Side-chain replacements in a minibinder against a protein-tyrosine-phosphatase

The target is a protein-tyrosine-phosphatase from Francisellaceae.

Target sequence: MSKVKVLFVCKGNICRSPTAHGIFRDIVKQYNLESHIDVASCGTSSRMWGHEGHGADMRTLEMAKKYDCDLSDQVSQQLEEAAFDEYDYIVAMDQENIDTMKEMFPNADFSKVSRMLEYAPAIALDDVPDPYFENNFEKVFLMIDTACQGFFEKIRLEYKL

Starting binder sequence: RSITPEQREIAAHAIGVFAENAEESDADEFFEEVARKMGITDPDVRAELRRMLDEAIEAARNR

Co-folded model of the target and the binder:
């Protein structure tokens, strides 16, 4: 069986999706499942905002480091249509991300797309807030961490890992 | 309605990153996204934000 391929998506791939990428990568490593699960991240608008090829936001790096999550190897990537063929799960941070994907790739298979907080049902929000302008990095980190734990459990049960 | 000094600083940073790294042809779309994300609707404040963007693009051209 080939690996389960997971792609986390936000707007710029400098705050929310690098956080999800790093947290989920660390969970996969903790359970020794690197041979079964591949993790990546990208942004719907990385190129348009000028982030493509650059590292995560410094405020994001600092917050993750506080929780022993090293995001220093993260590089912002632009979401391309090929991702819908390559990945088994495409996990967006908010509805705006999904709406942008539908505008960019109207013929793509959206059955693979879910929202991050679907995997944290106890959190009474539909969307992970964008911390870039709101400066709520710790709240955002903790929301994503909770959702990554739930998503990991879903994958473990579904694939009997 | 007015952006705070902190929000102005964050907007200036995003504008700088755009001007340095992104395609100038995306400037109108970028401007509208920044204004929307910051809740900027006042025409005078929008004009100020646009001047910041245009100046940053011009500065990047001249480097």
């Amino acid at each position: 069986m080939s690996k389960v391929k997971v792609l986390f998506v936000c707007k710029g791939n400098i705050c929310r999706s690098p956080t999800a990428h790093g947290i989920f990568r660390d969970i996969v490593k903790q359970y020794n499942l690197e041979s079964h699960i591949d993790v990546a991240s990208c942004g719907t608008s990385s190129r348009m905002w000028g982030h493509e090829g650059h590292g995560a936001d410094m405020r994001t790096l600092e917050m993750a480091k506080k929780y022993d999550c090293d995001l220093s190897d993260q590089v912002s990537q632009q979401l391309e249509e090929a991702a819908f063929d390559e990945y088994d799960y495409i996990v967006a941070m908010d509805q705006e991300n999904i709406d942008t994907m539908k505008e960019m790739f109207p013929n793509a298979d959206f059955s693979k797309v879910s929202r991050m907080l679907e995997y944290a049902p106890a959190i009474a929000l539909d969307d992970v807030p964008d911390p870039y302008f709101e400066n709520n990095f710790e709240k955002v980190f903790l929301m994503i961490d909770t959702a990554c734990q739930g998503f990991f459990e879903k994958i473990r049960l579904e694939y009997k890992l | 309605r007015s952006i705070t000094p902190e929000q102005r600083e964050i907007a200036a940073h995003a504008i700088g990153v755009f001007a340095e790294n992104a395609e100038e042809s995306d400037a109108d779309e970028f401007f509208e996204e920044v204004a929307r994300k910051m809740g900027i609707t006042d025409p005078d404040v929008r004009a100020e934000l646009r001047r910041m963007l245009d100046e940053a693009i011009e500065a990047a051209r001249n480097r």

The structures and binding effects described here, however plausible, are computed rather than measured.

The first candidate is E33D, in the binder's second helix. Glu33 forms a salt bridge with target Lys11 and rests against Trp49, close to the like-charged Glu96. For this variant, we'd expect stronger binding than the starting design's. Asp33 keeps those relationships, adds a hydrogen bond to Trp49 and touches target Met48. Elsewhere, binder Ala14 meets Trp49, while binder Phe30 leaves Met48. The shorter side chain probably places its carboxylate better. This becomes the running best.

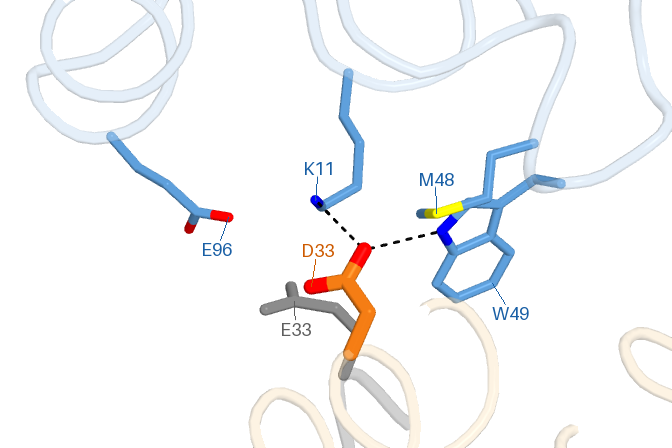
E33D beside target Lys11, Met48, Trp49 and Glu96, with the old side chain gray, the new one orange and target residues blue. Only one of the repeated predictions is pictured each time, with dashes for its possible hydrogen bonds; the text goes by what most predictions agree on, which may be fewer bonds.

F18T changes a first-helix phenylalanine that lies against target Met48. Taken alone, this replacement is predicted to make binding far weaker than the running best's. The binder can no longer be placed reliably on the target. A small, polar threonine presumably cannot supply the ring's hydrophobic packing, and Phe18 stays.

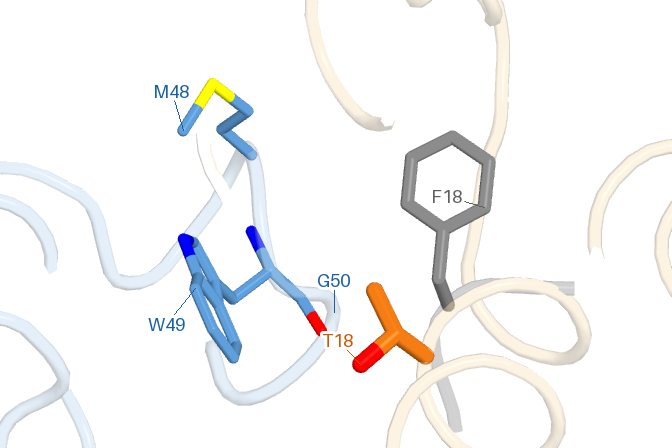
F18T laid onto the earlier pose, near target Met48, Trp49 and Gly50.

A59E puts a charge in the third helix, where Ala59 has no lasting contact with the target. Basically, it leaves predicted binding about where it was. Glu59 finds no steady partner either, which likely explains the indifference. The replacement is not kept.

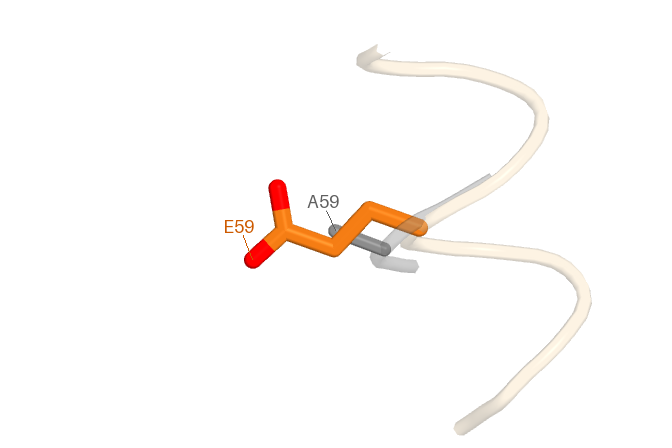
A59E, with no target residue close enough to be drawn.

A22R/D33G changes two binder positions. Ala22, in a loop, only grazes target residues Arg47 to Gly50, while Asp33 engages target Lys11, Met48 and Trp49. After these replacements, the computed affinity is far lower. No dependable bound arrangement emerges, and this candidate alone cannot divide the blame. Both are dropped.

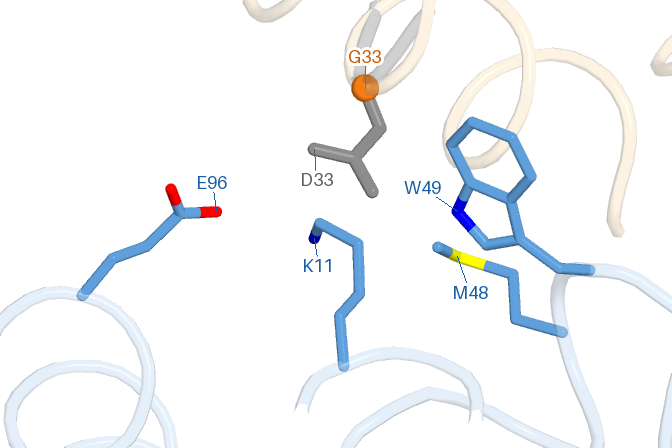
D33G laid onto the earlier pose, among target Lys11, Met48, Trp49 and Glu96.

D33G now comes by itself, removing the side chain that bonds to target Lys11 and Trp49. We'd expect this variant to bind far more weakly than the running best. Gly33 merely brushes Trp49, binder Ala14 loses that ring, and binder Phe30 returns to target Met48. Glycine here is therefore enough for a large loss, probably because it removes the polar bonds and also loosens the helix. Asp33 stays.

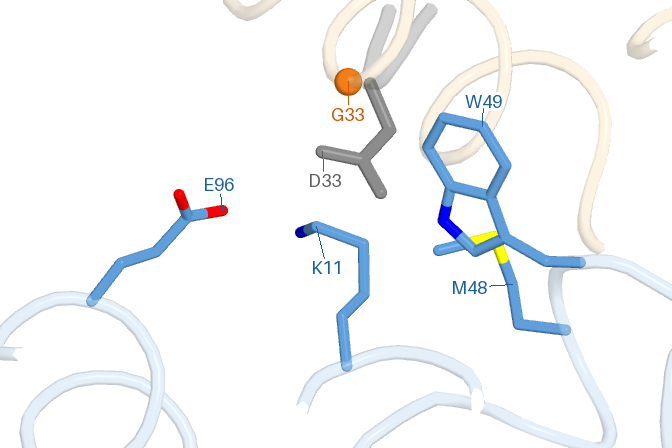
D33G with target Lys11, Met48, Trp49 and Glu96.

V34L enlarges a second-helix valine that sits against target Trp49. The model suggests that this variant may well bind more tightly than the running best. Leu34 has the same partner, so no new contact explains the gain, though its longer hydrophobic side chain may fit the indole ring more snugly. The running best now carries E33D/V34L.

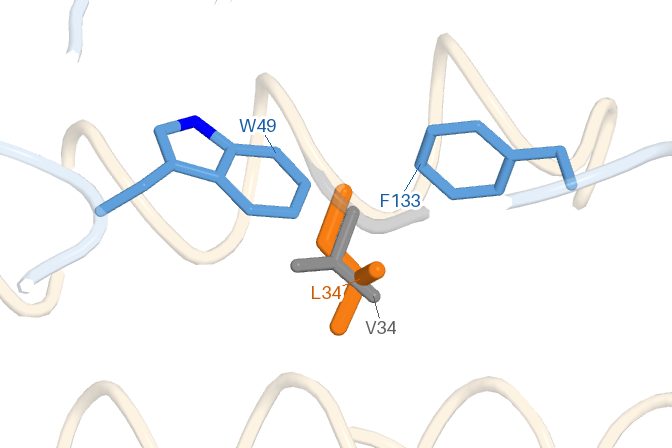
V34L next to target Trp49 and Phe133.

I10Y brings an aromatic ring to the first helix, where Ile10 leans on target Phe133. Basically, it pushes predicted binding downward. Tyr10 still touches Phe133, so the contacts leave the loss unexplained. Perhaps the site suits a compact aliphatic group better than a long ring with a polar tip. Ile10 is retained.

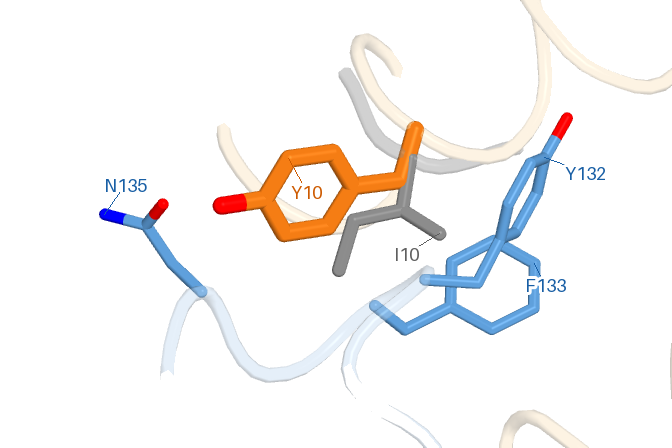
I10Y near target Tyr132, Phe133 and Asn135.

H13L/F30W alters two helices: His13 in the first touches target Tyr132, and Phe30 in the second touches target Trp49. After this pair, the modelled affinity is far lower. The binder's position becomes uncertain. The bulkier tryptophan might crowd Trp49, or the histidine ring might be missed, but the effects cannot be separated. Neither replacement is kept.

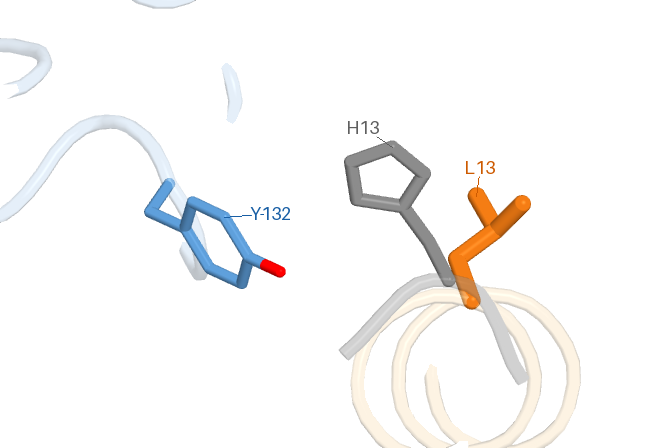
H13L laid onto the earlier pose, beside target Tyr132.

E29M makes a second-helix glutamate hydrophobic where it lies along target Met48. For this variant, we'd expect binding roughly on par with the running best's. Met29 keeps the same contact, suggesting that this position neither needs its charge nor profits much from a greasier side chain. Glu29 remains.

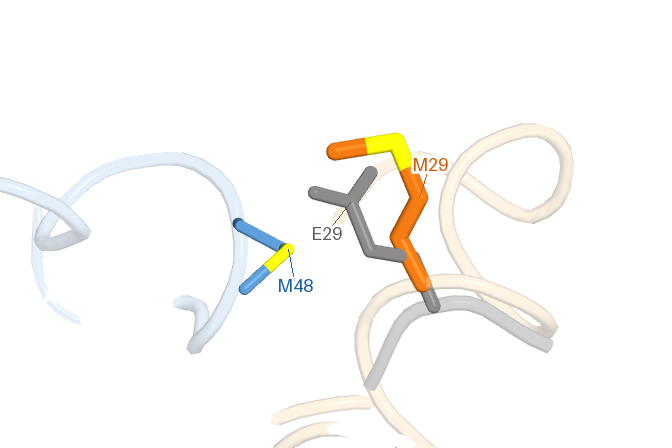
E29M alongside target Met48.

N21I replaces a first-helix asparagine that hydrogen-bonds to the backbone of target Gly50 and nestles against both Gly50 and His54. Taken alone, it is predicted to loosen binding greatly. The variant settles into no trustworthy pose. Isoleucine's side chain cannot make that hydrogen bond, which may help fix the helix against this target loop. Asn21 stays.

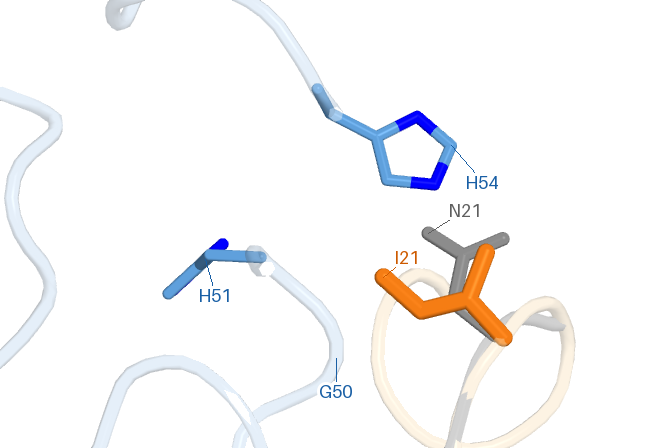
N21I laid onto the earlier pose, by target Gly50, His51 and His54.

L34Y puts a ring where binder Leu34 meets target Trp49. Basically, it pushes expected binding sharply downward. Tyr34 reaches target Phe133 as well as Trp49, binder Phe30 regains target Met48, and binder Lys37 shifts its packing from target Lys11 to Asp130. Touching more residues need not mean fitting better: tyrosine is plausibly too large or too polar for this space. Leu34 is retained.

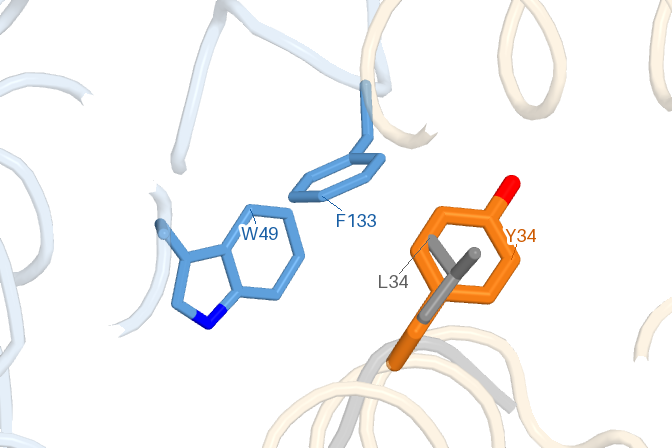
L34Y with target Trp49 and Phe133.

V17T/K37E combines a polar replacement with a charge reversal. Val17, in the first helix, touches target Gly50. Lys37, in the second, forms salt bridges with target Glu96 and Asp130 and also lies against Lys11 and Phe133. After both changes, the predicted affinity is about the same. Thr17 still touches Gly50, while Glu37 keeps Phe133 and now bridges to Lys11, though it sits near the two target acids. The new salt bridge may offset those lost, but neither replacement is tested separately. The running best is unchanged.

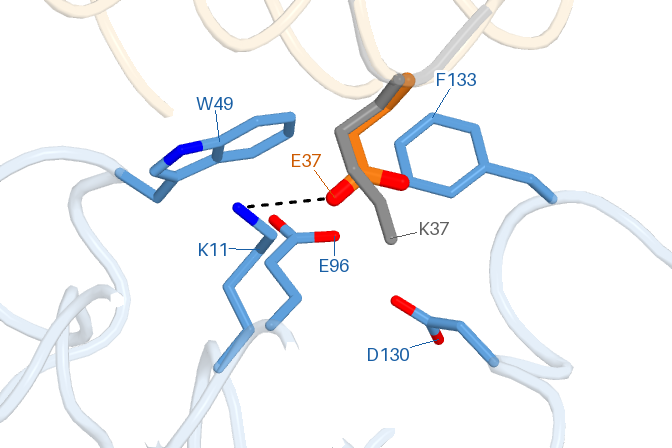
K37E among target Lys11, Trp49, Glu96, Asp130 and Phe133.

D26P places proline early in the second helix, where Asp26 contacts target Met48. Here we'd expect much weaker binding than the running best's. Pro26 holds no consistent contact with the target. Losing Met48 may contribute, as may the constraint that proline imposes on the backbone. The candidate is set aside.

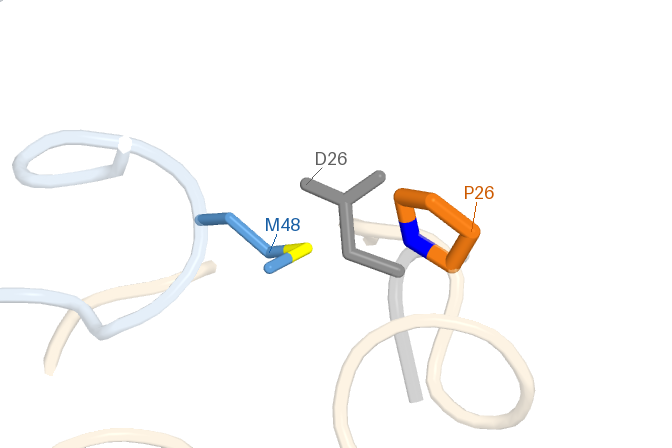
D26P near target Met48.

E29R/F30L changes second-helix neighbours that touch target Met48 and Trp49, respectively. Taken together, these replacements are predicted to make the binder hold far less tightly. No reliable complex is obtained. Since position 29 tolerates methionine, suspicion falls on the lost Phe30 ring, although arginine could do its own harm. Both are discarded.

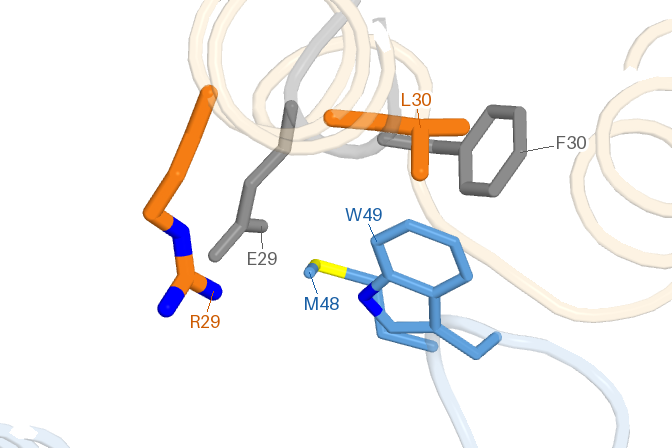
E29R/F30L beside target Met48 and Trp49.

F30D exchanges the binder ring resting on target Trp49 for a small acid. Basically, it drives computed binding far downward. The binder has no well-defined placement, likely because a charged group is a poor substitute for a broad hydrophobic surface against tryptophan. Phe30 stays.

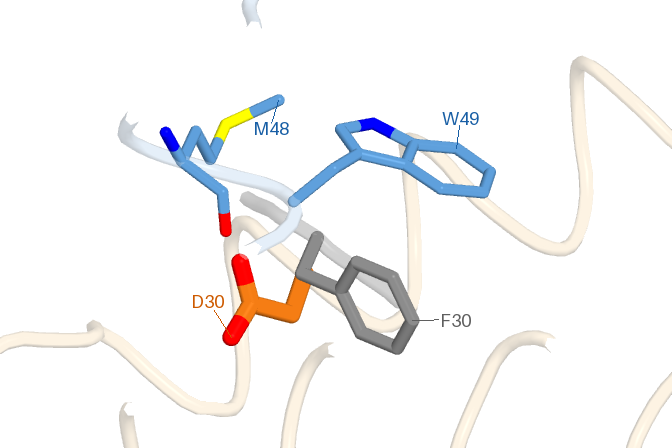
F30D laid onto the earlier pose, with target Met48 and Trp49.

D33A trims the binder aspartate that bonds to target Lys11 and Trp49 and touches Met48. After this replacement, the expected affinity is lower. Ala33 still rests on Trp49 but loses Met48 and both polar bonds, while binder Lys37 gains packing against target Asp130. The penalty is milder than glycine's, perhaps because alanine preserves some packing and favors a helix, though glycine was tried before Leu34 was present. Asp33 is kept.

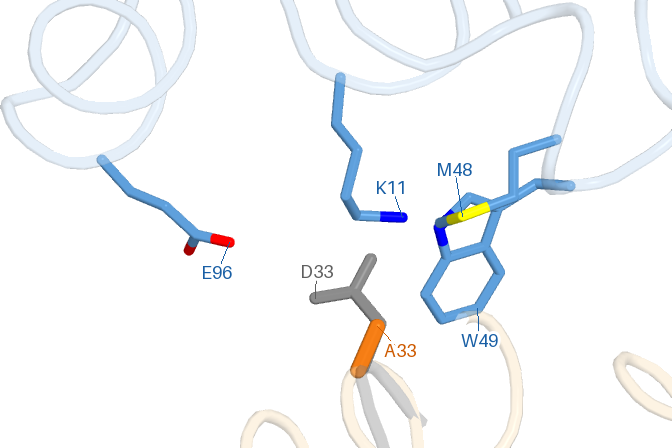
D33A among target Lys11, Met48, Trp49 and Glu96.

D26F/D33L makes two binder aspartates hydrophobic: Asp26, which touches target Met48, and Asp33, the partner of target Lys11 and Trp49. For this variant, we'd expect binding far weaker than the running best's. Its bound position is unresolved. Leucine cannot make Asp33's polar bonds, so the glycine and alanine results make it the likelier culprit, but Phe26 is never tested alone. Neither goes forward.

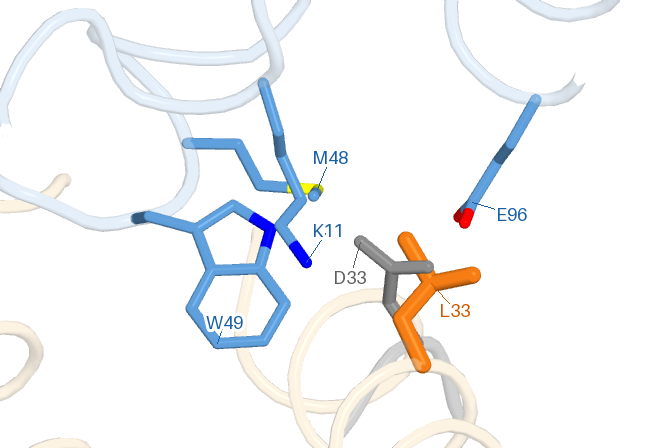
D33L with target Lys11, Met48, Trp49 and Glu96.

D26Y/A60K replaces binder Asp26, against target Met48, and third-helix Ala60, which has no persistent target contact. Going by the prediction, this variant may well bind more tightly than the running best. Tyr26 covers target Arg47 as well as Met48, whereas Lys60 finds no steady partner. A ring lying across those long side chains is the likelier source of the gain, though no candidate isolates it. Both replacements are carried forward.

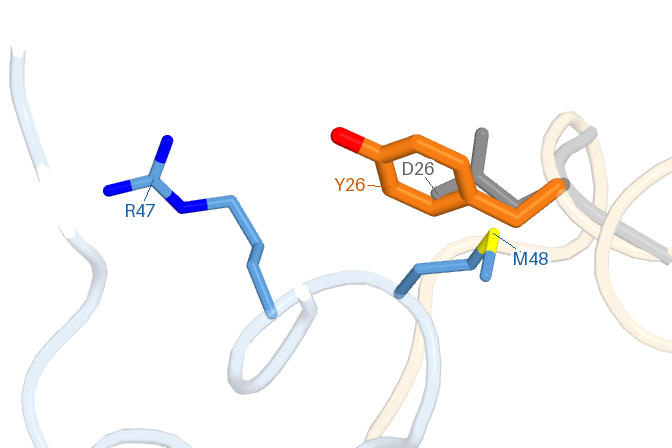
D26Y beside target Arg47 and Met48.

The best design overall is E33D/V34L/D26Y/A60K, with a confidently modelled interface and far stronger predicted binding than the start.

Final binder sequence: RSITPEQREIAAHAIGVFAENAEESYADEFFEDLARKMGITDPDVRAELRRMLDEAIEAKRNR

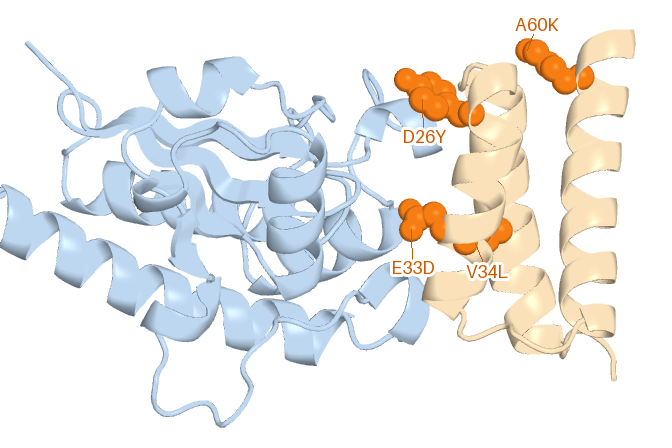
The whole final complex, with the target pale blue, the binder pale orange and side chains that differ from the start as orange spheres.

The predictions favor a binder whose first two helices fit closely around the target's Arg47 to Gly50 stretch, especially Trp49. On the binder's second helix, they favor aspartate at 33 to bond with target Lys11 and Trp49, with phenylalanine at 30 and a medium-sized aliphatic leucine at 34 against that same tryptophan. Tyrosine at 26 probably helps by covering target Arg47 and Met48. On the first helix, they favor keeping the hydrophobic ring of Phe18, the hydrogen bond from Asn21 to target Gly50, and the compact Ile10 against target Phe133.

Binder positions 29 and 59 appear more forgiving, as do 17 and 37 when changed together. The predictions argue against removing the carboxylate at 33, putting small polar residues at 18 or 30, or placing isoleucine at 21, proline at 26, or tyrosine at 10 or 34.